# Nanobody mutations against an XRE family transcriptional regulator

The target is an XRE family transcriptional regulator from Paenibacillaceae; the sequence may be one domain of it.

Target sequence: MKVTIKAARVNSGMKSKDVAKALGLSANGYCRKENGHNKFYIDEIAQLSRMFKVPFENFFEAECLYKTQ

Starting nanobody, numbered sequentially along the chain: QVQLVESGGGSVQPGGSLRLSCVVSGYTSSIRVIGWFRQVPGKGLEWVSGIIRSKGSTYYADSVKGRFTISQDNAKNTVYLQMNSLKPEDTAMYYCAAAKNEYVGRSNFAYWGKGTQVTVSS

The two are predicted to dock like this:
Amino acid sequence: MKVTIKAARVNSGMKSKDVAKALGLSANGYCRKENGHNKFYIDEIAQLSRMFKVPFENFFEAECLYKTQ
Amino acid sequence: QVQLVESGGGSVQPGGSLRLSCVVSGYTSSIRVIGWFRQVPGKGLEWVSGIIRSKGSTYYADSVKGRFTISQDNAKNTVYLQMNSLKPEDTAMYYCAAAKNEYVGRSNFAYWGKGTQVTVSS
């Protein structure tokens, strides 16, 4: 099973507002992306992969992306 | 209309190499990302590699990193996947796909080729 972005953040001990700041997003903007309401850019996911120390492909196939069609 | 045509598939022994090509035609200026996916019979599509055309940034699945290299020749509207140190587990139908945006996610790839078969067996 692939690790969701939210699970990876929680496992890293980072708060959503701190991740949002690192990506240059508003807190609400990040929250919407993390919960699957908006999409991440590839470079944002690459940065999250480095921050959370999780392989890039773990985020590429997140189940929420699959459901958005 | 955007069209993608893969070539370069075939049969090789373990440890062998193949180079796949993906020729992109039509309104190619609208294409931001070219990716390679693969499908083993009875399993879902698996993302393999991707390249952001304007930036040249490359990304790989962990299972192929160090063995596969994605590259592009924008003058020829062609993307390549050099596959080295091939394993039986790499046996699959390989598809190139194109996206008009730089979002992550399989659903953002709007254009797909018909695929080229890669078979790795002794």

All structures and binding effects here are computed, judged in silico by how a model rates each interface, and none of them is measured.

## V33L

The first candidate changes V33, in CDR1 of the binder, to leucine. V33 lies against I42 of the target, a greasy contact between two branched aliphatic side chains. The mutation keeps that character and adds a little length.

Predicted binding is improved, and V33L is carried forward. L33 still rests on I42, so the partner is the same. The likely gain is a slightly larger nonpolar surface against an isoleucine, which suits a purely hydrophobic contact.

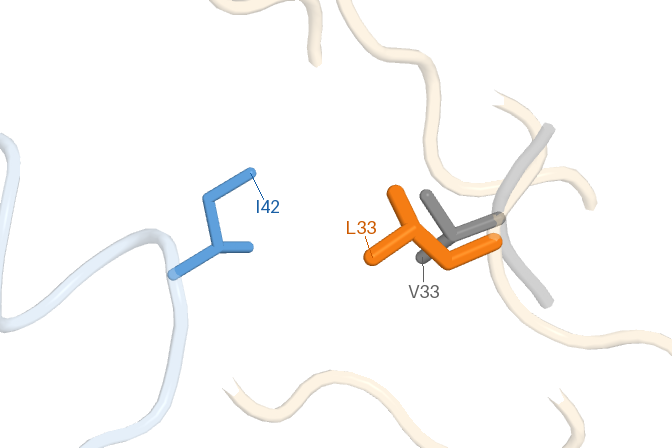
V33L in close-up, with the old side chain in gray, the new one in orange and the target's I42 in blue. Throughout, dashed lines are the polar contacts of just the one model drawn; the text follows the consensus of the predictions, so the two can differ.

## E102W with N108D

Two CDR3 residues change together. E102 pairs with I42 of the target through backbone atoms on both sides, so its side chain has no listed contact of its own. N108 sits near the target's K39 but makes only slight contact. The candidate puts a large aromatic ring at 102 and a negative charge at 108.

This pair is predicted to diminish binding severely, and the best design so far stays as it was. The model doesn't settle on a reliable placement for the variant, so there are no new contacts to interpret. Nor can the loss be assigned to either mutation from this candidate alone.

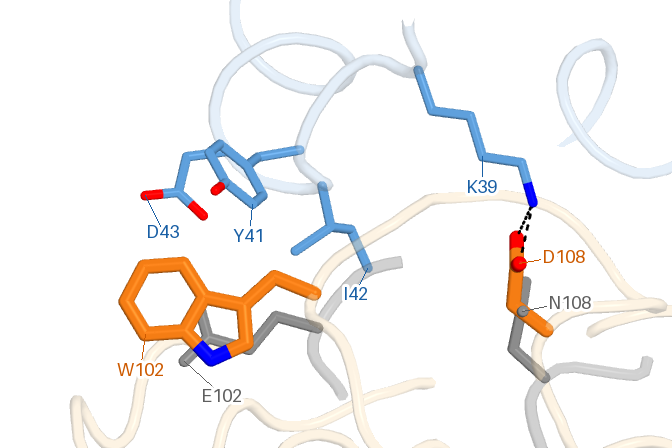
E102W and N108D in close-up, with K39, Y41, I42 and D43 of the target.

## S29D

S29 is in CDR1 of the binder, but it has no steady contact with the target. The mutation swaps a small polar side chain for a negatively charged one.

Predicted binding is essentially unchanged, and the mutation isn't kept. D29 has no steady target contact either. That fits the flat result: a new charge has little to act on when no target residue is close by.

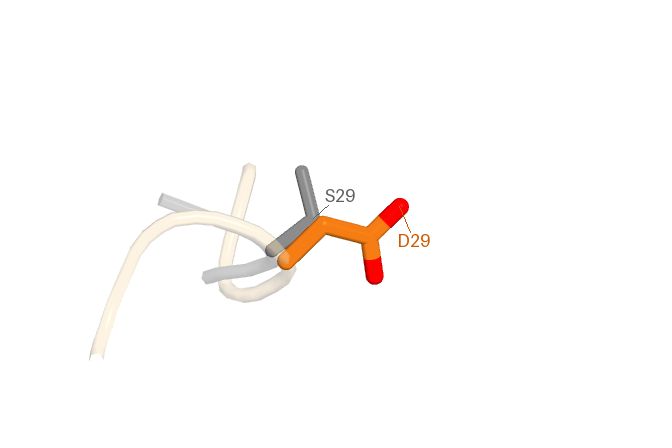
S29D in close-up; no target residue is close enough to be drawn.

## I52L with V104F

I52, in CDR2, rests on the target's I42. V104, in the middle of CDR3, does more: its backbone hydrogen-bonds with the backbone of F40, while its side chain lies against I42, I45 and F60. The candidate makes a conservative swap at 52 and puts a much larger aromatic ring at 104.

Predicted binding is about the same, so neither mutation is carried forward. L52 keeps its contact with I42. F104 keeps the backbone pairing and reaches F56 and F59 as well, while K55 of the binder forms a salt bridge with the target's D43 and N108 now rests on K39. The contact list grows, yet the prediction doesn't move. Extra hydrophobic reach at 104 is apparently not enough by itself, though the change at 52 could be masking something.

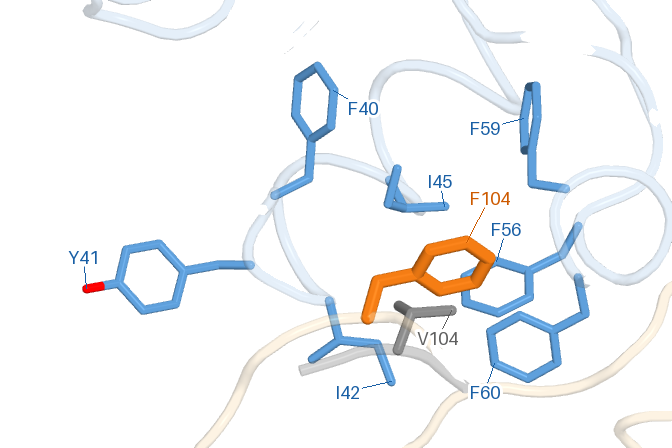
V104F in close-up, with F40, Y41, I42, I45, F56, F59 and F60 of the target.

## E102V with R106I

E102 is again the residue whose backbone pairs with I42. R106, further along CDR3, comes only marginally close to F60 in the current model, though the target's acidic E61 and E63 are in the same region. Both mutations replace a charged side chain with a branched aliphatic one.

Predicted binding is reduced, and the best design so far still differs from the start only by V33L. V102 keeps the backbone pairing and gains contact with Y41, while I106 makes only marginal contact with F60 and E63. One plausible cost is the loss of arginine's positive charge near an acidic stretch of the target, but the two mutations aren't separated here.

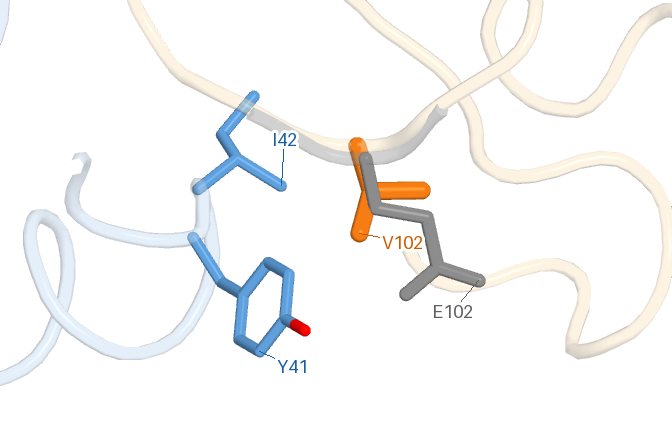
E102V in close-up, with Y41 and I42 of the target.

## S54D with V104Y

S54 is in CDR2 and has no steady target contact. V104 holds the same central place as before, with its backbone paired to F40 and its side chain against I42, I45 and F60. The candidate adds a negative charge at 54 and a tyrosine at 104, which brings both an aromatic ring and a hydroxyl group.

The pair is predicted to boost binding by a large margin, and both mutations are carried forward. D54 still touches nothing steadily. Y104 keeps the backbone pairing with F40, lies against I45, F56 and F59, and hydrogen-bonds through its side chain to the backbones of F56 and F59. Around it, W47 moves from F60 to I42, S63 hydrogen-bonds to E57, and N108 rests on K39, while F37 loses F60 and I52 loses I42. The hydroxyl is a likely contributor, since it can satisfy polar backbone groups among the phenylalanines, but a share for S54D can't be excluded.

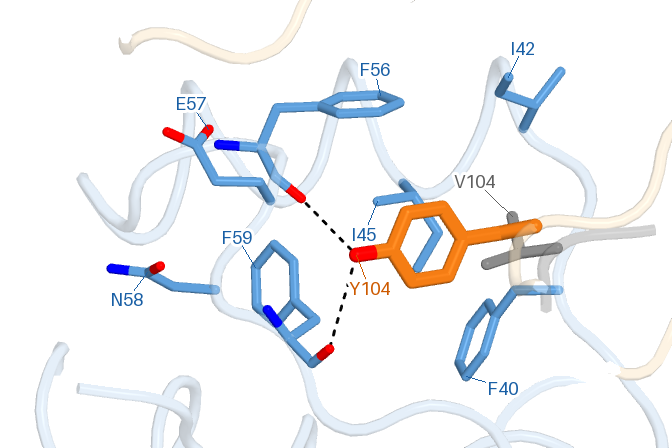
V104Y in close-up, with F40, I42, I45, F56, E57, N58 and F59 of the target.

## A110E

A110 lies near the end of CDR3 and has no steady contact with the target. The mutation replaces a small nonpolar side chain with a longer, negatively charged one.

Predicted binding is improved, and A110E joins V33L, S54D and V104Y in the best design so far. E110 doesn't touch the target either. Elsewhere, Y59 of the binder gains a hydrogen bond to D43, while Y104 keeps its side-chain hydrogen bond to the backbone of F56 but loses the one to F59. These contacts don't clearly explain the gain; any effect of E110 would have to be indirect.

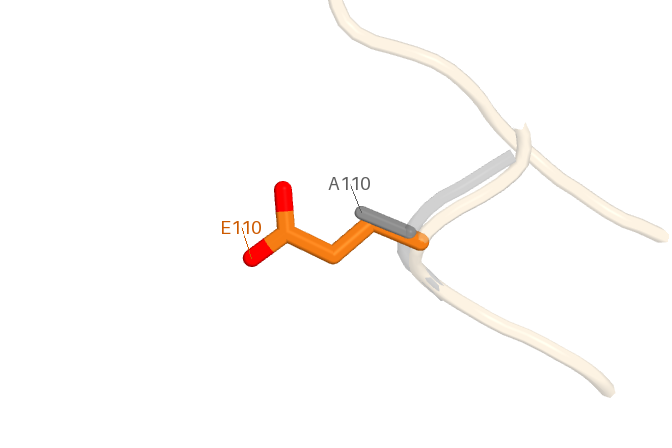
A110E in close-up; no target residue is close enough to be drawn.

## G105A

G105 follows Y104 in CDR3 and comes only marginally close to the target's E61. Alanine adds a single methyl group, the smallest possible side-chain change here.

Even so, predicted binding is greatly reduced, and G105 stays. A105 makes only a slight approach to F60, but the surroundings rearrange. F37 and W47 touch F60 and Y104 reaches I42, while L33 and W47 lose I42 and E46 loses E57. Glycine gives a backbone more freedom than any other residue, and this part of the loop may depend on that.

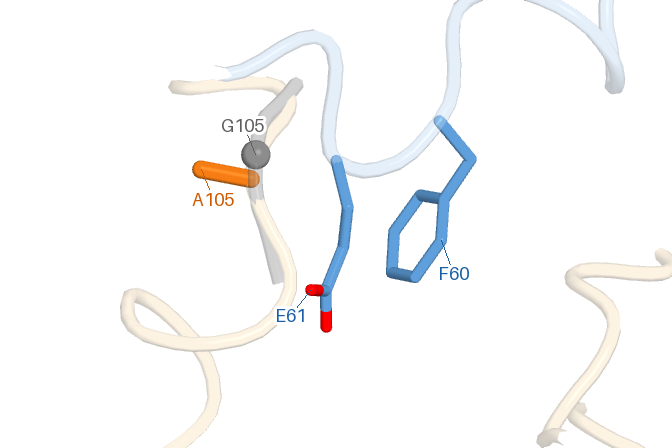
G105A in close-up, with F60 and E61 of the target.

## Y103P

Y103, in CDR3 just before Y104, lies against K39 and Y41 of the target. Proline removes the aromatic ring and stiffens the backbone.

The mutation is predicted to diminish binding sharply, and Y103 is retained. The model gives no dependable placement for the variant, so its contacts can't be read. A likely reason is that proline can't replace the broad tyrosine surface that covers K39 and Y41.

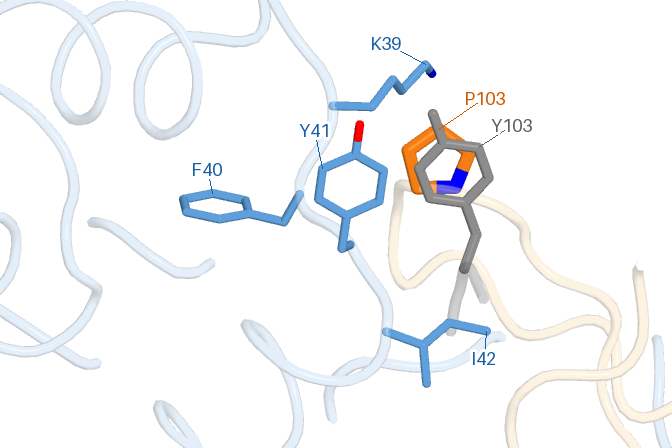
Y103P in close-up, with K39, F40, Y41 and I42 of the target.

## D54S with Y104V

This candidate returns two positions to their starting residues. D54 has no steady target contact. Y104 pairs with the backbone of F40, lies against I45, F56 and F59, and hydrogen-bonds through its side chain to the backbone of F56.

Predicted binding is much reduced, so D54 and Y104 both stay. V104 keeps the backbone pairing and goes back to touching I42, I45 and F60, and the whole pose shifts. W47 exchanges I42 for F60, F37 and I52 regain contacts with F60 and I42, and E46 moves away from E57. Valine has no polar group to replace tyrosine's hydrogen bond, which probably matters, though the two reversions are again coupled.

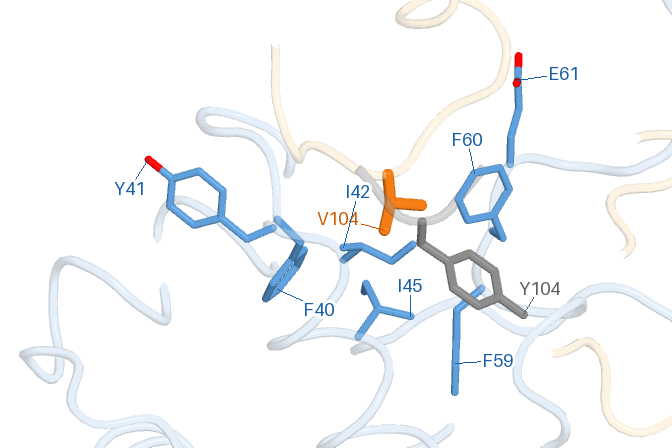
Y104V in close-up, with F40, Y41, I42, I45, F59, F60 and E61 of the target.

## E102F with S107H

E102 still pairs with I42 through the backbone. S107, also in CDR3, hydrogen-bonds to the target's E63. The candidate places a phenylalanine at 102 and a larger, ring-bearing polar residue at 107.

Predicted binding falls steeply, and neither mutation is kept. The variant has no trustworthy pose, so it is unclear whether H107 could still meet E63. The pair doesn't show which position is responsible.

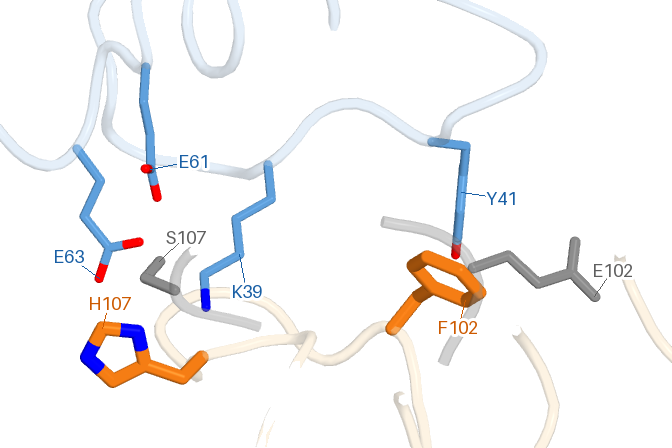
E102F and S107H in close-up, with the variant laid onto the earlier design's pose and K39, Y41, E61 and E63 of the target drawn.

## E102F

Here the phenylalanine at 102 is tried alone. The residue it replaces meets the target only through the backbone pairing with I42.

The single mutation is predicted to diminish binding greatly, and E102 stays. F102 keeps the pairing with I42, but the pose shifts: Y59 loses its hydrogen bond to D43, and N108 loses both its hydrogen bond and its contact with K39. A bulky nonpolar ring seems poorly tolerated here, perhaps because it disturbs the neighboring polar contacts.

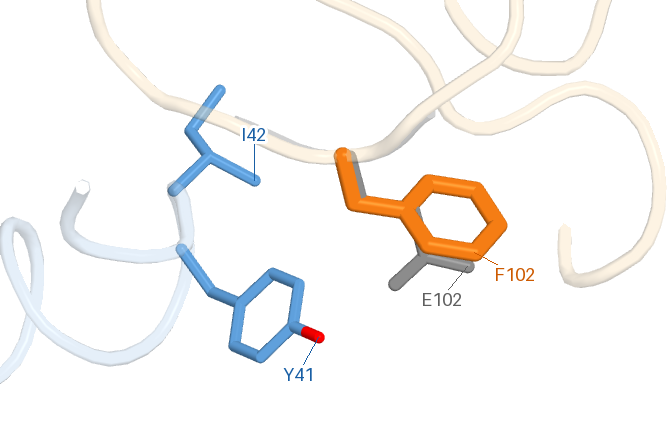
E102F in close-up, with Y41 and I42 of the target.

## N108D

N108 now hydrogen-bonds to K39 and rests against it. Aspartate is nearly the same size but carries a negative charge, opposite to that of the lysine.

Predicted binding is nonetheless much reduced, and the asparagine is retained. D108 does form a salt bridge with K39 and stays in contact with it, but the pose shifts and Y59 loses its hydrogen bond to D43. The contacts at 108 itself don't explain so large a drop. A matching charge pair is evidently no guarantee of a better interface.

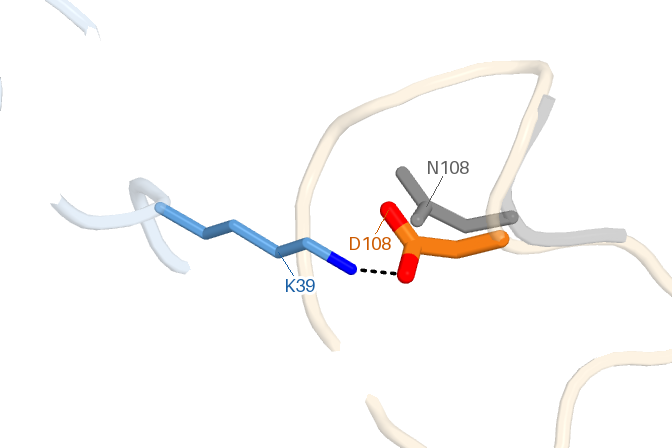
N108D in close-up, with the old binder laid onto the new pose and K39 of the target drawn.

## Y104T with G105S

Y104 and G105 are neighbors in CDR3. The tyrosine makes the central contacts with F40, I45, F56 and F59, while the glycine only skirts E61. Threonine keeps a hydroxyl but loses the ring; serine adds a small polar side chain.

Predicted binding drops heavily, and both original residues remain. No reliable pose emerges. Threonine is probably too small to cover what tyrosine covers, but G105S may contribute too, and this candidate can't separate them.

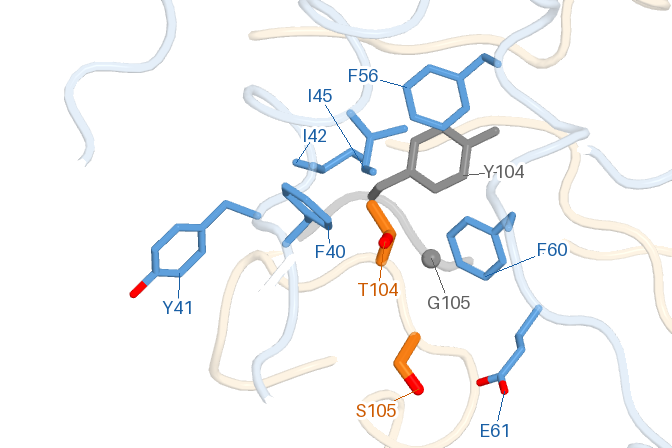
Y104T and G105S in close-up, with F40, Y41, I42, I45, F56, F60 and E61 of the target.

## Y104F

This mutation removes only the hydroxyl group of Y104. The aromatic ring remains, but the side-chain hydrogen bond to the backbone of F56 can't form.

Predicted binding is greatly reduced, and Y104 stays. F104 keeps the backbone pairing with F40 and touches I42, I45, F56 and F59, so its hydrophobic contacts are intact or better. E46 and W47 lose their contacts with E57. With nothing else mutated, the result points to the hydroxyl as the valuable part, probably because it satisfies a polar backbone group in a greasy setting.

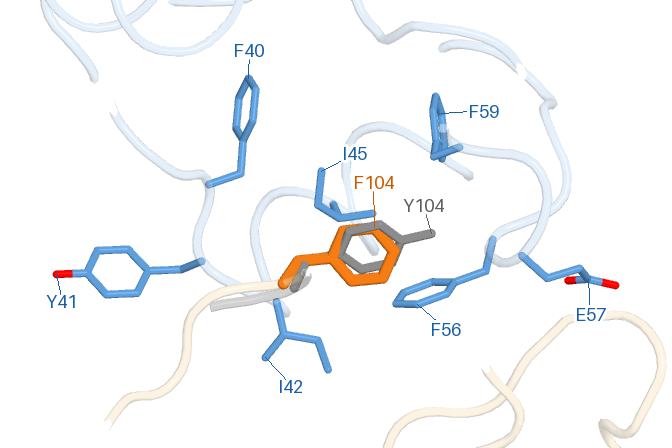
Y104F in close-up, with F40, Y41, I42, I45, F56, E57 and F59 of the target.

## R106P with S107V

R106 comes only slightly near E61, and S107 hydrogen-bonds to E63. The candidate replaces a positive charge with a rigid proline and a small polar residue with a nonpolar one.

Predicted binding is far lower, and neither mutation is adopted. The binder takes up a different pose, in which P106 lies against E61, while V107 touches I42, I45 and F60 and forms backbone hydrogen bonds with F59 and E61. These new contacts don't compensate. Neither new side chain can offer a polar or charged partner to the acidic residues, which may be part of the cost.

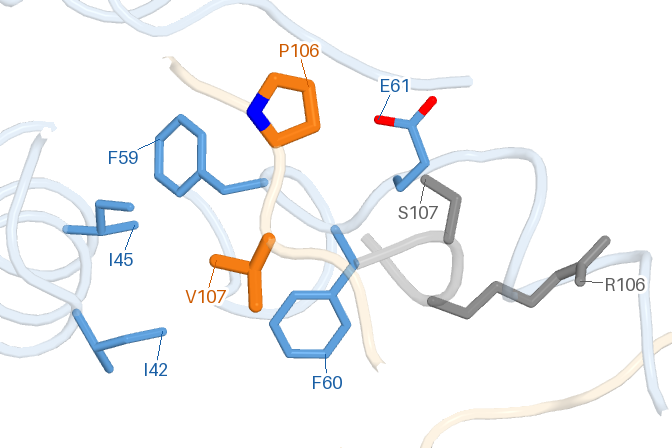
S107V and R106P in close-up, with the old binder laid onto the new pose and I42, I45, F59, F60 and E61 of the target drawn.

## Y59T with Y104F

Y59, in CDR2, rests on I42, D43, A46 and F56 and hydrogen-bonds to D43. Y104 provides the central CDR3 contacts described above. The candidate shortens the first tyrosine to threonine and takes the hydroxyl off the second.

Predicted binding is strongly reduced, and both tyrosines stay. T59 touches only I42. F104 covers I42, I45, F56, F59 and F60, but E46 and W47 again lose E57. Since Y104F alone is already predicted to be very costly, the share due to Y59T remains unknown, although the lost contacts suggest the larger tyrosine suits this spot.

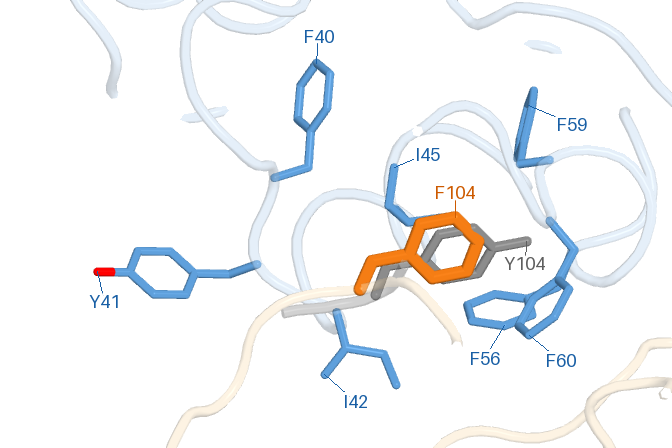
Y104F in close-up, with F40, Y41, I42, I45, F56, F59 and F60 of the target.

## The best design overall

The best design is the one reached with A110E. It carries V33L, S54D, V104Y and A110E, and its predicted binding is far better than that of the start.

Final nanobody sequence: QVQLVESGGGSVQPGGSLRLSCVVSGYTSSIRLIGWFRQVPGKGLEWVSGIIRDKGSTYYADSVKGRFTISQDNAKNTVYLQMNSLKPEDTAMYYCAAAKNEYYGRSNFEYWGKGTQVTVSS

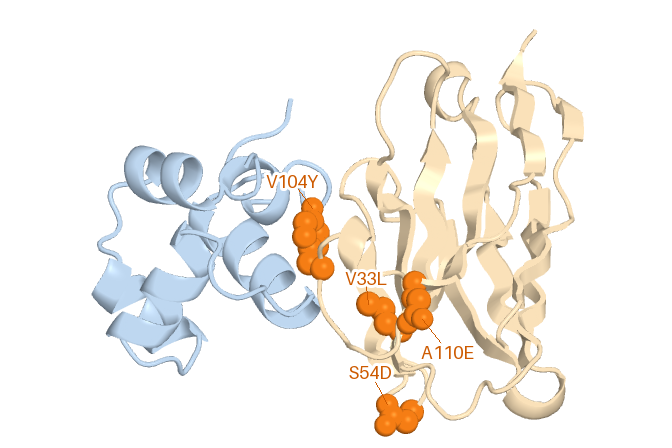
The whole final complex, with the target in pale blue, the binder in pale orange, and the side chains that differ from the start as orange spheres.

## What this target wants from a binder

The predictions favor a tyrosine at 104 above all. It needs a ring to lie against I45, F56 and F59, and a hydroxyl to hydrogen-bond to the backbone of F56. Phenylalanine supplies only the ring, and valine supplies neither.

Around it, the predictions favor a leucine at 33 against I42. Tyrosines at 59 and 103 also look worth keeping, the first over I42, A46 and F56 with a hydrogen bond to D43, the second against K39 and Y41. The evidence at 59 comes only from a paired change.

At 108, a neutral asparagine is favored next to K39, even though aspartate can form a salt bridge. At 107, a small polar serine facing E63 looks suitable, and an arginine at 106 may suit the acidic surroundings, but both were changed only in pairs. Glycine at 105 should be left alone, since even one methyl group is predicted to be costly.

At 102, bulky nonpolar residues are best avoided: phenylalanine alone is predicted to do great harm, and valine and tryptophan appear only in losing pairs. Keeping the backbone pairing with I42 isn't enough to rescue them.

Away from direct contact, a glutamate at 110 is favored for reasons the contacts don't show, while the value of aspartate at 54 is unresolved. The broader lesson is that more hydrophobic contact doesn't reliably improve the prediction here; polar groups placed among the greasy contacts matter as well.